Designing a nanobody against a DUF4258 protein

The target is a DUF4258 domain-containing protein from Bacillota.

Target sequence: MLFDIDDIRRALQEDNIQWSGHVLTRMQQREIKVKDVIKCVLSGEIIEYYSSDYPFPSCLIAGRCDNDKVLHVVCSLGEGNVWMITAYYPNTNEWLEDFKTRRR

Starting nanobody, numbered sequentially rather than by an antibody scheme: QVQLVESGGGSVQAGGSLRLSCAASGSISSLKYMGWFRQAPGKEREGVAALVTGSGKTYYANSVKGRFTVSLDNAKNTVYLQMNSLKPEDTALYYCAADPEDIGFYLTKHAYDYWGQGTQVTVSA

Computed backbone of the complex, before any changes:
């Protein structure tokens, strides 16, 4: 089952967002702020879906944060919540310069 | 910090069995769950099985339920994947994964920080 970016944004508007310890730890280590993740989701687009993820399908969102860097956010949508799984700044080893297209 | 080393891969005829091992070392007391993922050429890495280290509760992908069993030997810090009734579609590079936080996403690859290098399983028709 596929959802779109508006489904995720609706959950954010309803304050139905869940932060895992995993994502918070990685954000702290990577100096990514909650506002950066929110900005990425509000301004970005879904670039990949992970339909086999459990318990809910998840997706990869690419969007810009405050310093005009591209941020990648992985989240899952289920039971009326958006679940933040991880966040990171993509690199060109894995992604083309648009940070939306995988190298191989 | 944490190292994961898989072993036990190999070639087997359909209907056969293999047992994979994943030995964990380093700061392993903090790990909350461990899992197995697999990736066939040209396909997305997918979750296979997972185990919560404290409770021993297990989770399986639908495609392997009833055929695969994940277990943990705390004394050896080793998680196992017993694979029975193997099929050609089980052919893949199998990875062990682990994470210090149990966030409830057991078969979600992005929920795991630590990964092994993988061990190849090949099932011939």
């Amino acid at each position: 089952m596929l959802f779109d970016i508006d489904d995720i944004r609706r959950a954010l508007q309803e304050d139905n967002i869940q932060w895992s310890g995993h994502v918070l730890t990685r954000m702290q280590q990577r100096e990514i702020k909650v506002k950066d993740v929110i900005k990425c989701v509000l301004s970005g687009e879904i670039i990949e879906y992970y339909s086999s993820d459990y318990p809910f399908p998840s997706c990869l969102i690419a969007g810009r944060c405050d310093n005009d860097k591209v941020l990648h956010v992985v989240c899952s949508l289920g039971e009326g919540n958006v679940w933040m799984i991880t966040a990171y700044y993509p690199n060109t080893n894995e992604w083309l310069e648009d940070f939306k297209t995988r190298r191989r | 910090q944490v190292q994961l080393v898989e072993s036990g891969g190999g070639s087997v005829q359909a209907g056969g069995s293999l047992r994979l091992s994943c030995a964990a070392s380093g700061s392993i007391s903090s790990l909350k769950y461990m899992g197995w993922f697999r990736q066939a050429p040209g396909k997305e890495r997918e979750g296979v099985a997972a185990l919560v280290t404290g409770s021993g509760k297990t989770y399986y992908a639908n495609s392997v339920k009833g055929r695969f069993t994940v277990s943990l030997d705390n004394a050896k810090n080793t998680v196992y994947l017993q694979m029975n009734s193997l099929k050609p579609e089980d052919t893949a590079l199998y990875y062990c994964a682990a994470d210090p936080e149990d966030i409830g996403f057991y078969l979600t690859k992005h929920a795991y920080d630590y990964w092994g290098q993988g061990t190849q399983v090949t099932v011939s028709a």

All structures and binding effects here are inferred by computation, not observed in experiments.

Round 1. What does p.Tyr106Pro do in the binder's CDR3? Prediction: The variant outperforms the starting design in silico. The old tyrosine only grazes Tyr54, in a loop of the target, whereas the proline rests against it. Proline's compact ring suits an aromatic surface, and its restricted backbone may also help hold CDR3 in shape. The swap is carried forward, and this design becomes the baseline, the best so far.

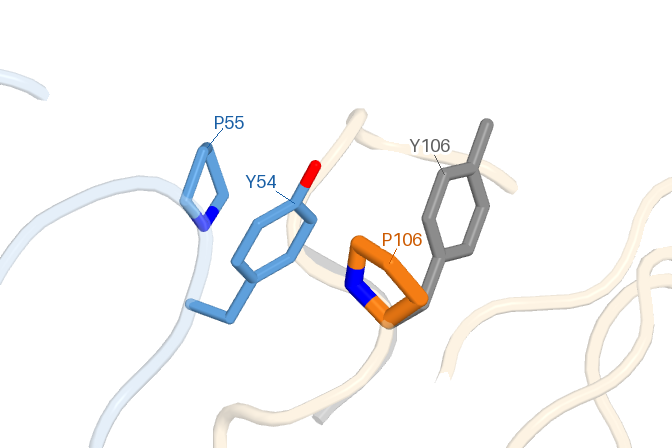
Close-up of p.Tyr106Pro with target Tyr54 and Pro55, showing the old side chain in gray, the new one in orange and target residues in blue. Each close-up shows one of several predicted models, with close polar atoms joined by dashes; some don't hold up in repeat predictions, and the text doesn't count them.

Round 2. How does p.Thr53Val, in CDR2, compare with the baseline? Prediction: It is deleterious and is dropped. Neither side chain keeps steady contact with the target, yet other contacts shift. Binder Tyr59 stops leaning on target Tyr54, and binder Leu107 loses its backbone hydrogen bond to the same residue. New contacts from CDR3 to target His22, Thr25 and Ile85 apparently do not compensate. Valine has threonine's shape without its hydroxyl, so that group may help organize the binder's own loops.

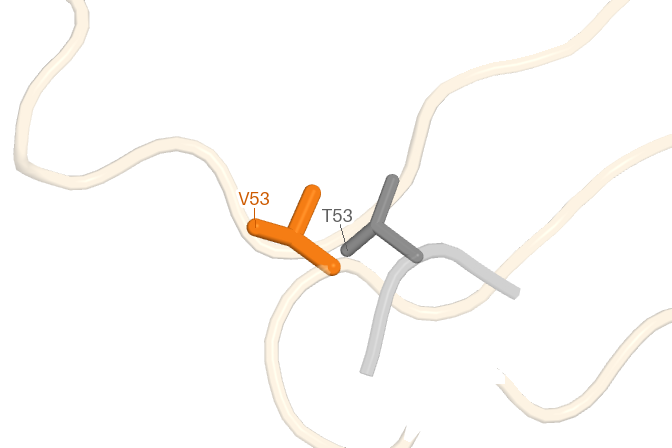
Close-up of p.Thr53Val, with no target residue near enough to be drawn.

Round 3. What follows from p.Thr108Ser, which removes a methyl group in CDR3? Prediction: This design underperforms in silico, so threonine stays. Threonine lies against target Asp53 and hydrogen-bonds to the backbone of target Tyr54. Serine instead hydrogen-bonds to Asp53, and the neighboring binder Leu107 also loses its backbone bond to Tyr54. The binder gains a side-chain contact with that tyrosine and backbone hydrogen bonds at target His22, but still fares worse. The methyl group probably helps orient this stretch against the target loop.

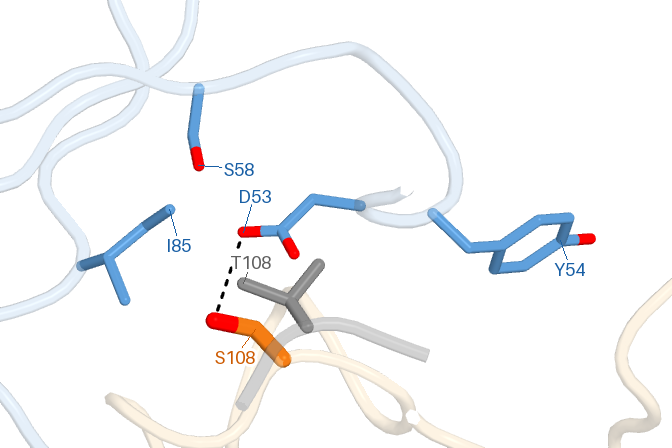
Close-up of p.Thr108Ser with target Asp53, Tyr54, Ser58 and Ile85.

Round 4. What is the effect of p.His110Met, also in CDR3? Prediction: The swap is deleterious, and the baseline stands. Histidine sits on the target's strands, touching Tyr50, Val74 and Thr86; methionine keeps only the first two. Binder Phe105 also loses target Ser76 and Ile85, and binder Tyr59 loses target Tyr54. Binder Glu44 gains a hydrogen bond to the backbone of target Ser51 but comes near the like-charged target Asp53. A flat, partly polar ring may seat the binder here better than a flexible chain does.

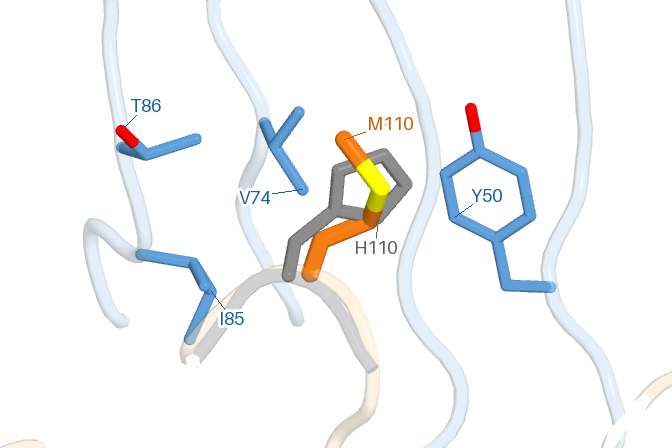
Close-up of p.His110Met with target Tyr50, Val74, Ile85 and Thr86.

Round 5. What happens when p.Gly104Leu adds a side chain in the middle of CDR3? Prediction: The effect is strongly deleterious, and glycine is retained. Glycine only brushes target Pro55, and the leucine variant cannot be placed on the target with confidence, so its contacts are unknown. Glycine takes little room and allows backbone angles that other residues resist; either property could matter here.

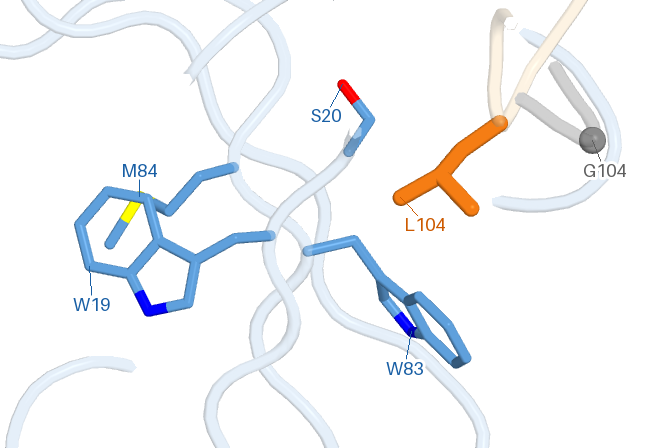
Close-up of p.Gly104Leu with target Trp19, Ser20, Trp83 and Met84.

Round 6. How do two CDR3 swaps, p.Glu101Leu and p.Pro106Leu, fare together? Prediction: The pair underperforms by a wide margin in silico and is discarded. In the baseline, binder Glu101 lies against target His22, in a helix, and binder Pro106 against target Tyr54. No reliable binding arrangement emerges with the leucines. Giving up proline's rigidity is a plausible cause, but the two swaps cannot be judged separately.

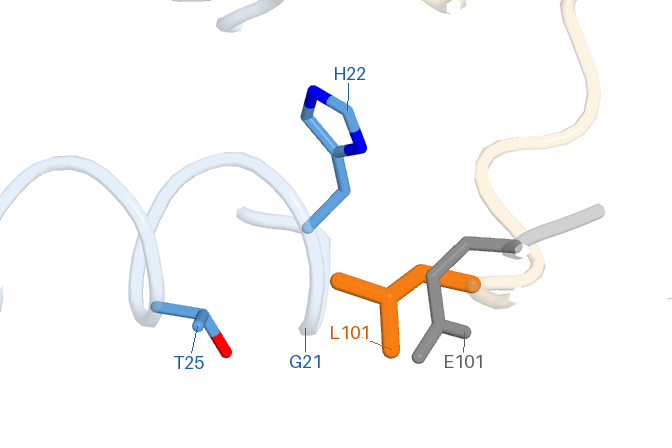
Close-up of p.Glu101Leu with target Gly21, His22 and Thr25.

Round 7. What comes of p.Tyr33Thr in CDR1? Prediction: It is severely deleterious, leaving the baseline unchanged. Binder Tyr33 makes no lasting contact with the target, yet with threonine the modelled complex becomes uncertain. Interface contacts do not explain this. One possibility is that the large ring supports the binder's other loops from behind.

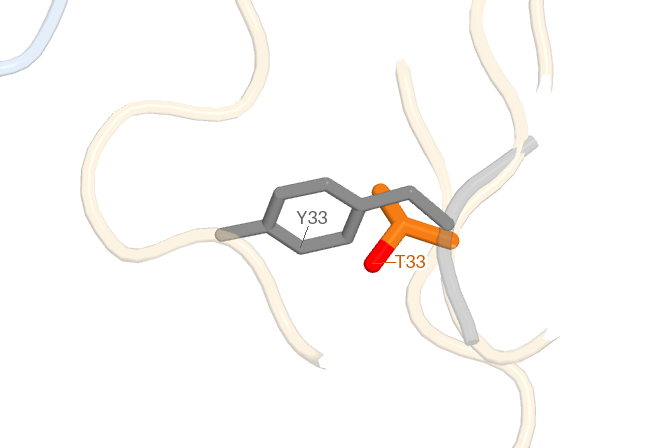
Close-up of p.Tyr33Thr, with the variant laid onto the earlier design's pose and no target residue near enough to be drawn.

Round 8. How does CDR3 respond to p.Leu107Met, one hydrophobic side chain for another? Prediction: The variant greatly underperforms in silico, and leucine remains. Leucine engages target Tyr54 in two ways, through side-chain packing and a hydrogen bond between the two backbones. With methionine, the binder has no dependable placement. Methionine has the same backbone groups, so leucine's branched shape may be what holds them in position.

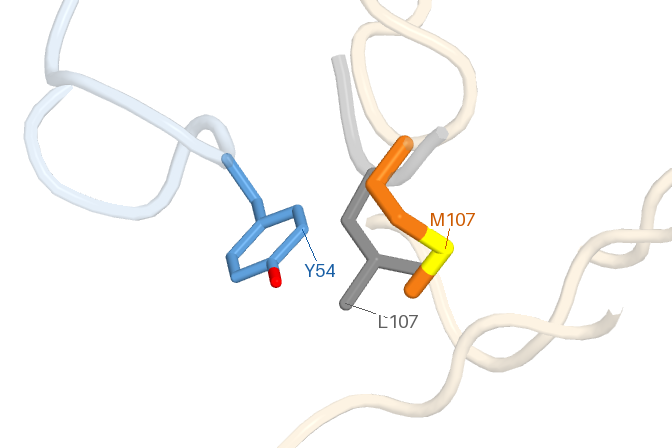
Close-up of p.Leu107Met with target Tyr54.

Round 9. What does p.Glu101Tyr do in CDR3? Prediction: The swap is beneficial and joins Pro106 in the new baseline. Both glutamate and tyrosine lie against target His22, so the list of partners does not explain the gain, though the chemistry may. An aromatic ring offers histidine a broader, flatter surface than glutamate does, and it brings no charge that must be partly shielded from water.

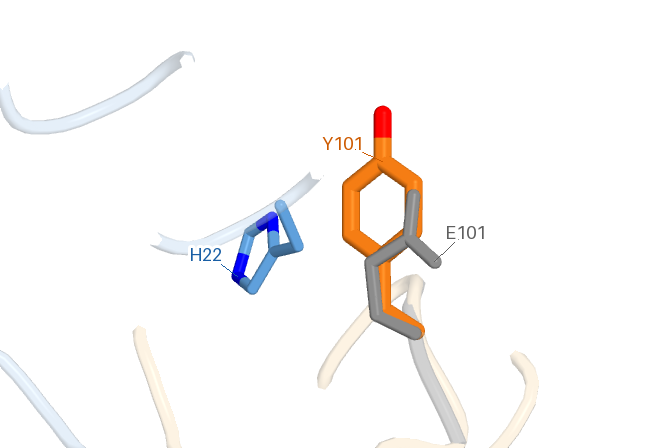
Close-up of p.Glu101Tyr with target His22.

Round 10. What about p.Tyr33Ser in CDR1? Prediction: Serine is strongly deleterious and is not adopted. The tyrosine still has no stable target partner, and the variant again yields no trustworthy complex. Serine and threonine both keep a hydroxyl while giving up the ring, which suggests that its bulk or aromatic character matters within the binder.

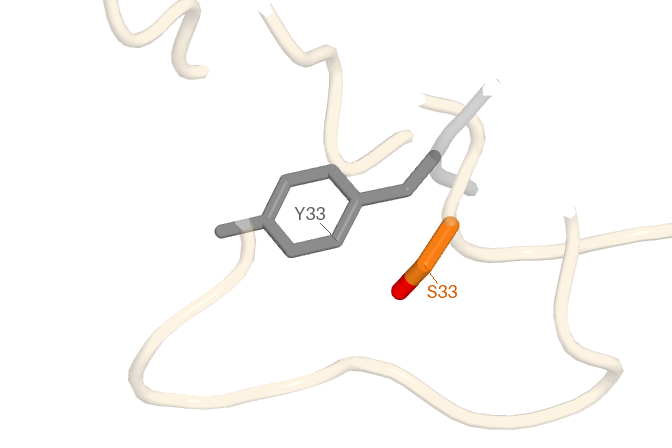
Close-up of p.Tyr33Ser, with no target residue near enough to be drawn.

Round 11. How does p.Gly104Met fare in CDR3? Prediction: It falls far short of the baseline in silico and is set aside. Glycine has only a glancing contact with target Pro55, while the methionine variant's position on the target is unresolved. An unbranched chain thus shares the fate of branched leucine, consistent with a need for very little bulk or for glycine's backbone freedom.

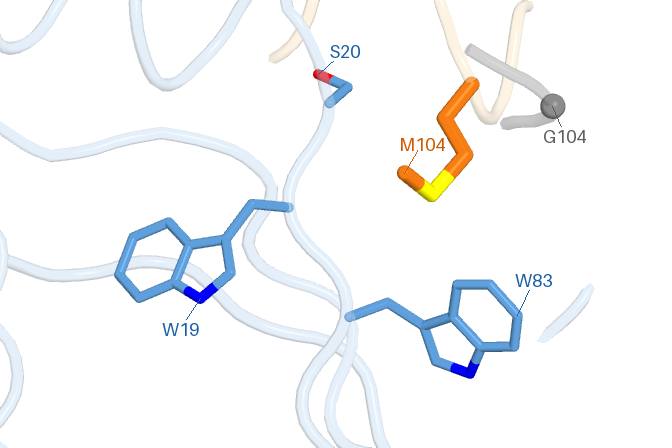
Close-up of p.Gly104Met with target Trp19, Ser20 and Trp83.

Round 12. What results from combining p.Ile103Val and p.Lys109Asn in CDR3? Prediction: Together they are highly deleterious, and neither is kept. Binder Ile103 touches target His22, and binder Lys109 lies against target Tyr50; the variant gives no convincing pose to compare. Both swaps shorten a side chain and could reduce packing, since even lysine offers a long hydrocarbon stem to an aromatic ring. Either or both may be responsible.

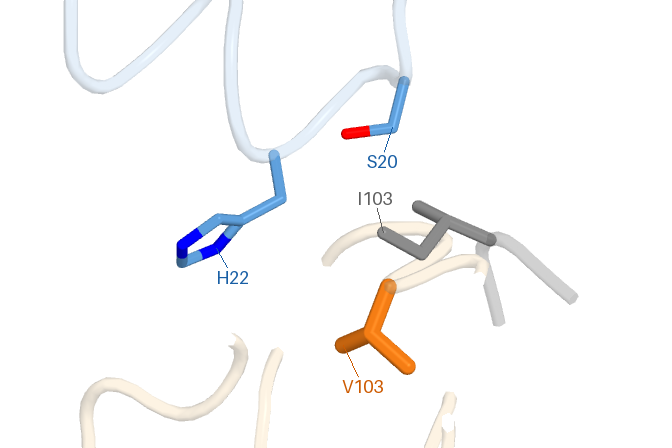
Close-up of p.Ile103Val with target Ser20 and His22.

Round 13. What does p.Tyr59Arg bring to CDR2? Prediction: The design underperforms heavily in silico, so tyrosine stays. Binder Tyr59 is one of several residues gathered against target Tyr54, and with arginine the complex can no longer be modelled confidently. Arginine can stack on aromatic rings, but its charge and flexibility may make it a poor substitute in this cluster.

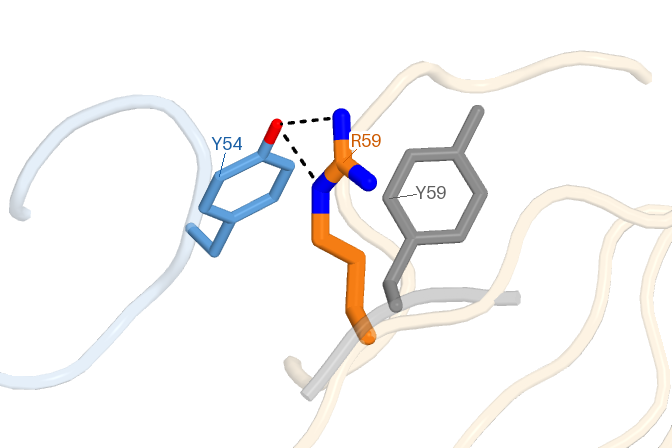
Close-up of p.Tyr59Arg with target Tyr54.

Round 14. What is the consequence of p.Phe105Tyr, which adds one hydroxyl in CDR3? Prediction: The swap is markedly deleterious, and the baseline holds. Phenylalanine nestles among target Pro55, Phe56, Ser76, Trp83 and Ile85, a mostly hydrophobic pocket between a loop and the strands. The tyrosine variant finds no credible placement. The pocket probably lacks either room for the hydroxyl or a well-placed hydrogen-bond partner for it.

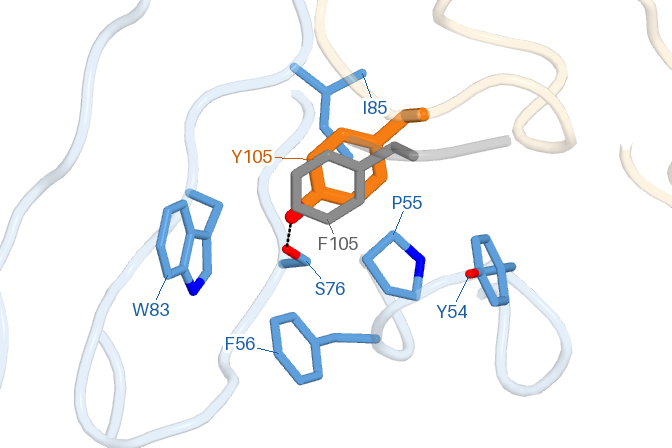
Close-up of p.Phe105Tyr with target Tyr54, Pro55, Phe56, Ser76, Trp83 and Ile85.

Round 15. How do p.Asp99Val and p.Ile103Phe, both in CDR3, act together? Prediction: The pair outperforms the baseline in silico, and both swaps are carried forward. Binder Asp99 hydrogen-bonds to target His22 in the starting design but hardly reaches it in the current baseline, whereas valine packs against it. At position 103, isoleucine touches only His22, while phenylalanine also reaches target Ser20 and Ile85. Fuller nonpolar packing around the histidine is a likely reason for the gain, although neither swap can be credited alone.

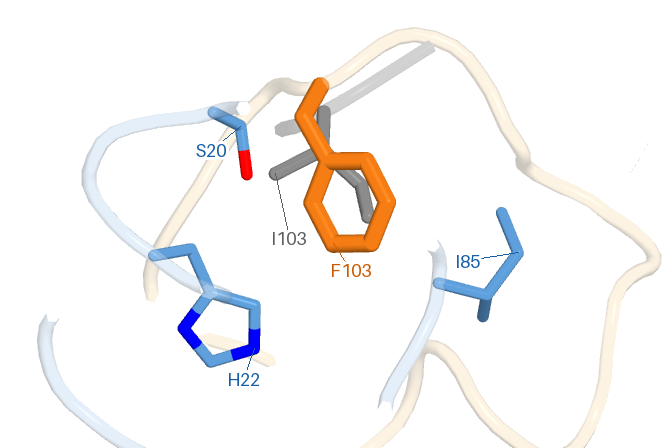
Close-up of p.Ile103Phe with target Ser20, His22 and Ile85.

Round 16. What changes with p.Ile28Val in CDR1 and p.Val52Ile in CDR2? Prediction: The combination is roughly neutral, and the baseline is kept. Neither position holds a steady target contact before or after. Each swap exchanges one branched hydrophobic side chain for another, which probably leaves the binding surface much as it is.

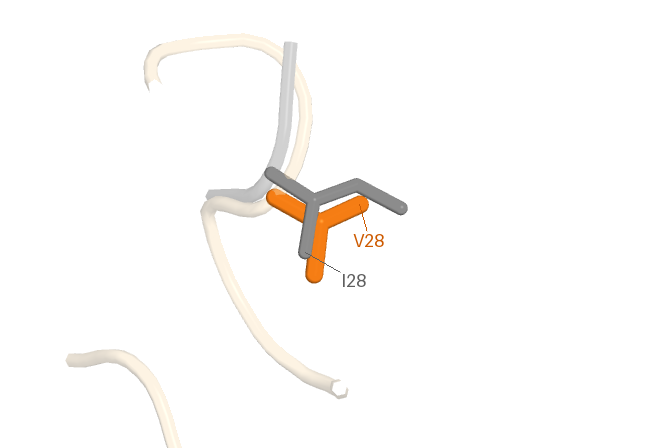
Close-up of p.Ile28Val, with no target residue near enough to be drawn.

The best design overall comes from round 15 and carries p.Asp99Val, p.Glu101Tyr, p.Ile103Phe and p.Tyr106Pro, all in CDR3. It far outperforms the starting nanobody in silico, and its interface is predicted with confidence.

Final sequence: QVQLVESGGGSVQAGGSLRLSCAASGSISSLKYMGWFRQAPGKEREGVAALVTGSGKTYYANSVKGRFTVSLDNAKNTVYLQMNSLKPEDTALYYCAAVPYDFGFPLTKHAYDYWGQGTQVTVSA

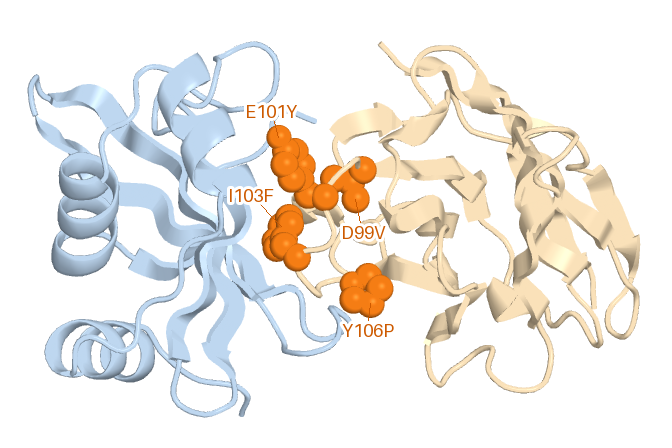
The whole final complex, with the target in pale blue, the binder in pale orange and side chains that differ from the start as orange spheres.

What does this target want from a binder? The predictions favor an interface carried mostly by CDR3. Around target His22 they favor uncharged, hydrophobic or aromatic side chains: binder Val99, Tyr101 and Phe103, with the first and last tested only as a pair. In the pocket lined by target Pro55, Phe56, Ser76, Trp83 and Ile85, they favor phenylalanine at binder position 105 over its hydroxyl-bearing relative.

At target Tyr54, the models prefer a close fit from the aromatic binder Tyr59, the compact Pro106 and the branched Leu107, with Leu107 and Thr108 hydrogen-bonding to the target's backbone. On the strands, they prefer the ring of binder His110 against target Tyr50, Val74 and Thr86. Binder Lys109 and framework Glu44 also touch Tyr50, and binder Asp113 forms a salt bridge with target Arg26, though none of these three is tested alone.

The predictions argue against adding bulk at binder Gly104, shrinking Tyr33 or removing the hydroxyl of Thr53, even though these residues have little or no target contact. They also argue against arginine at binder position 59 and against seemingly mild swaps at 105, 107 and 108, where exact shape appears to matter as much as general chemistry.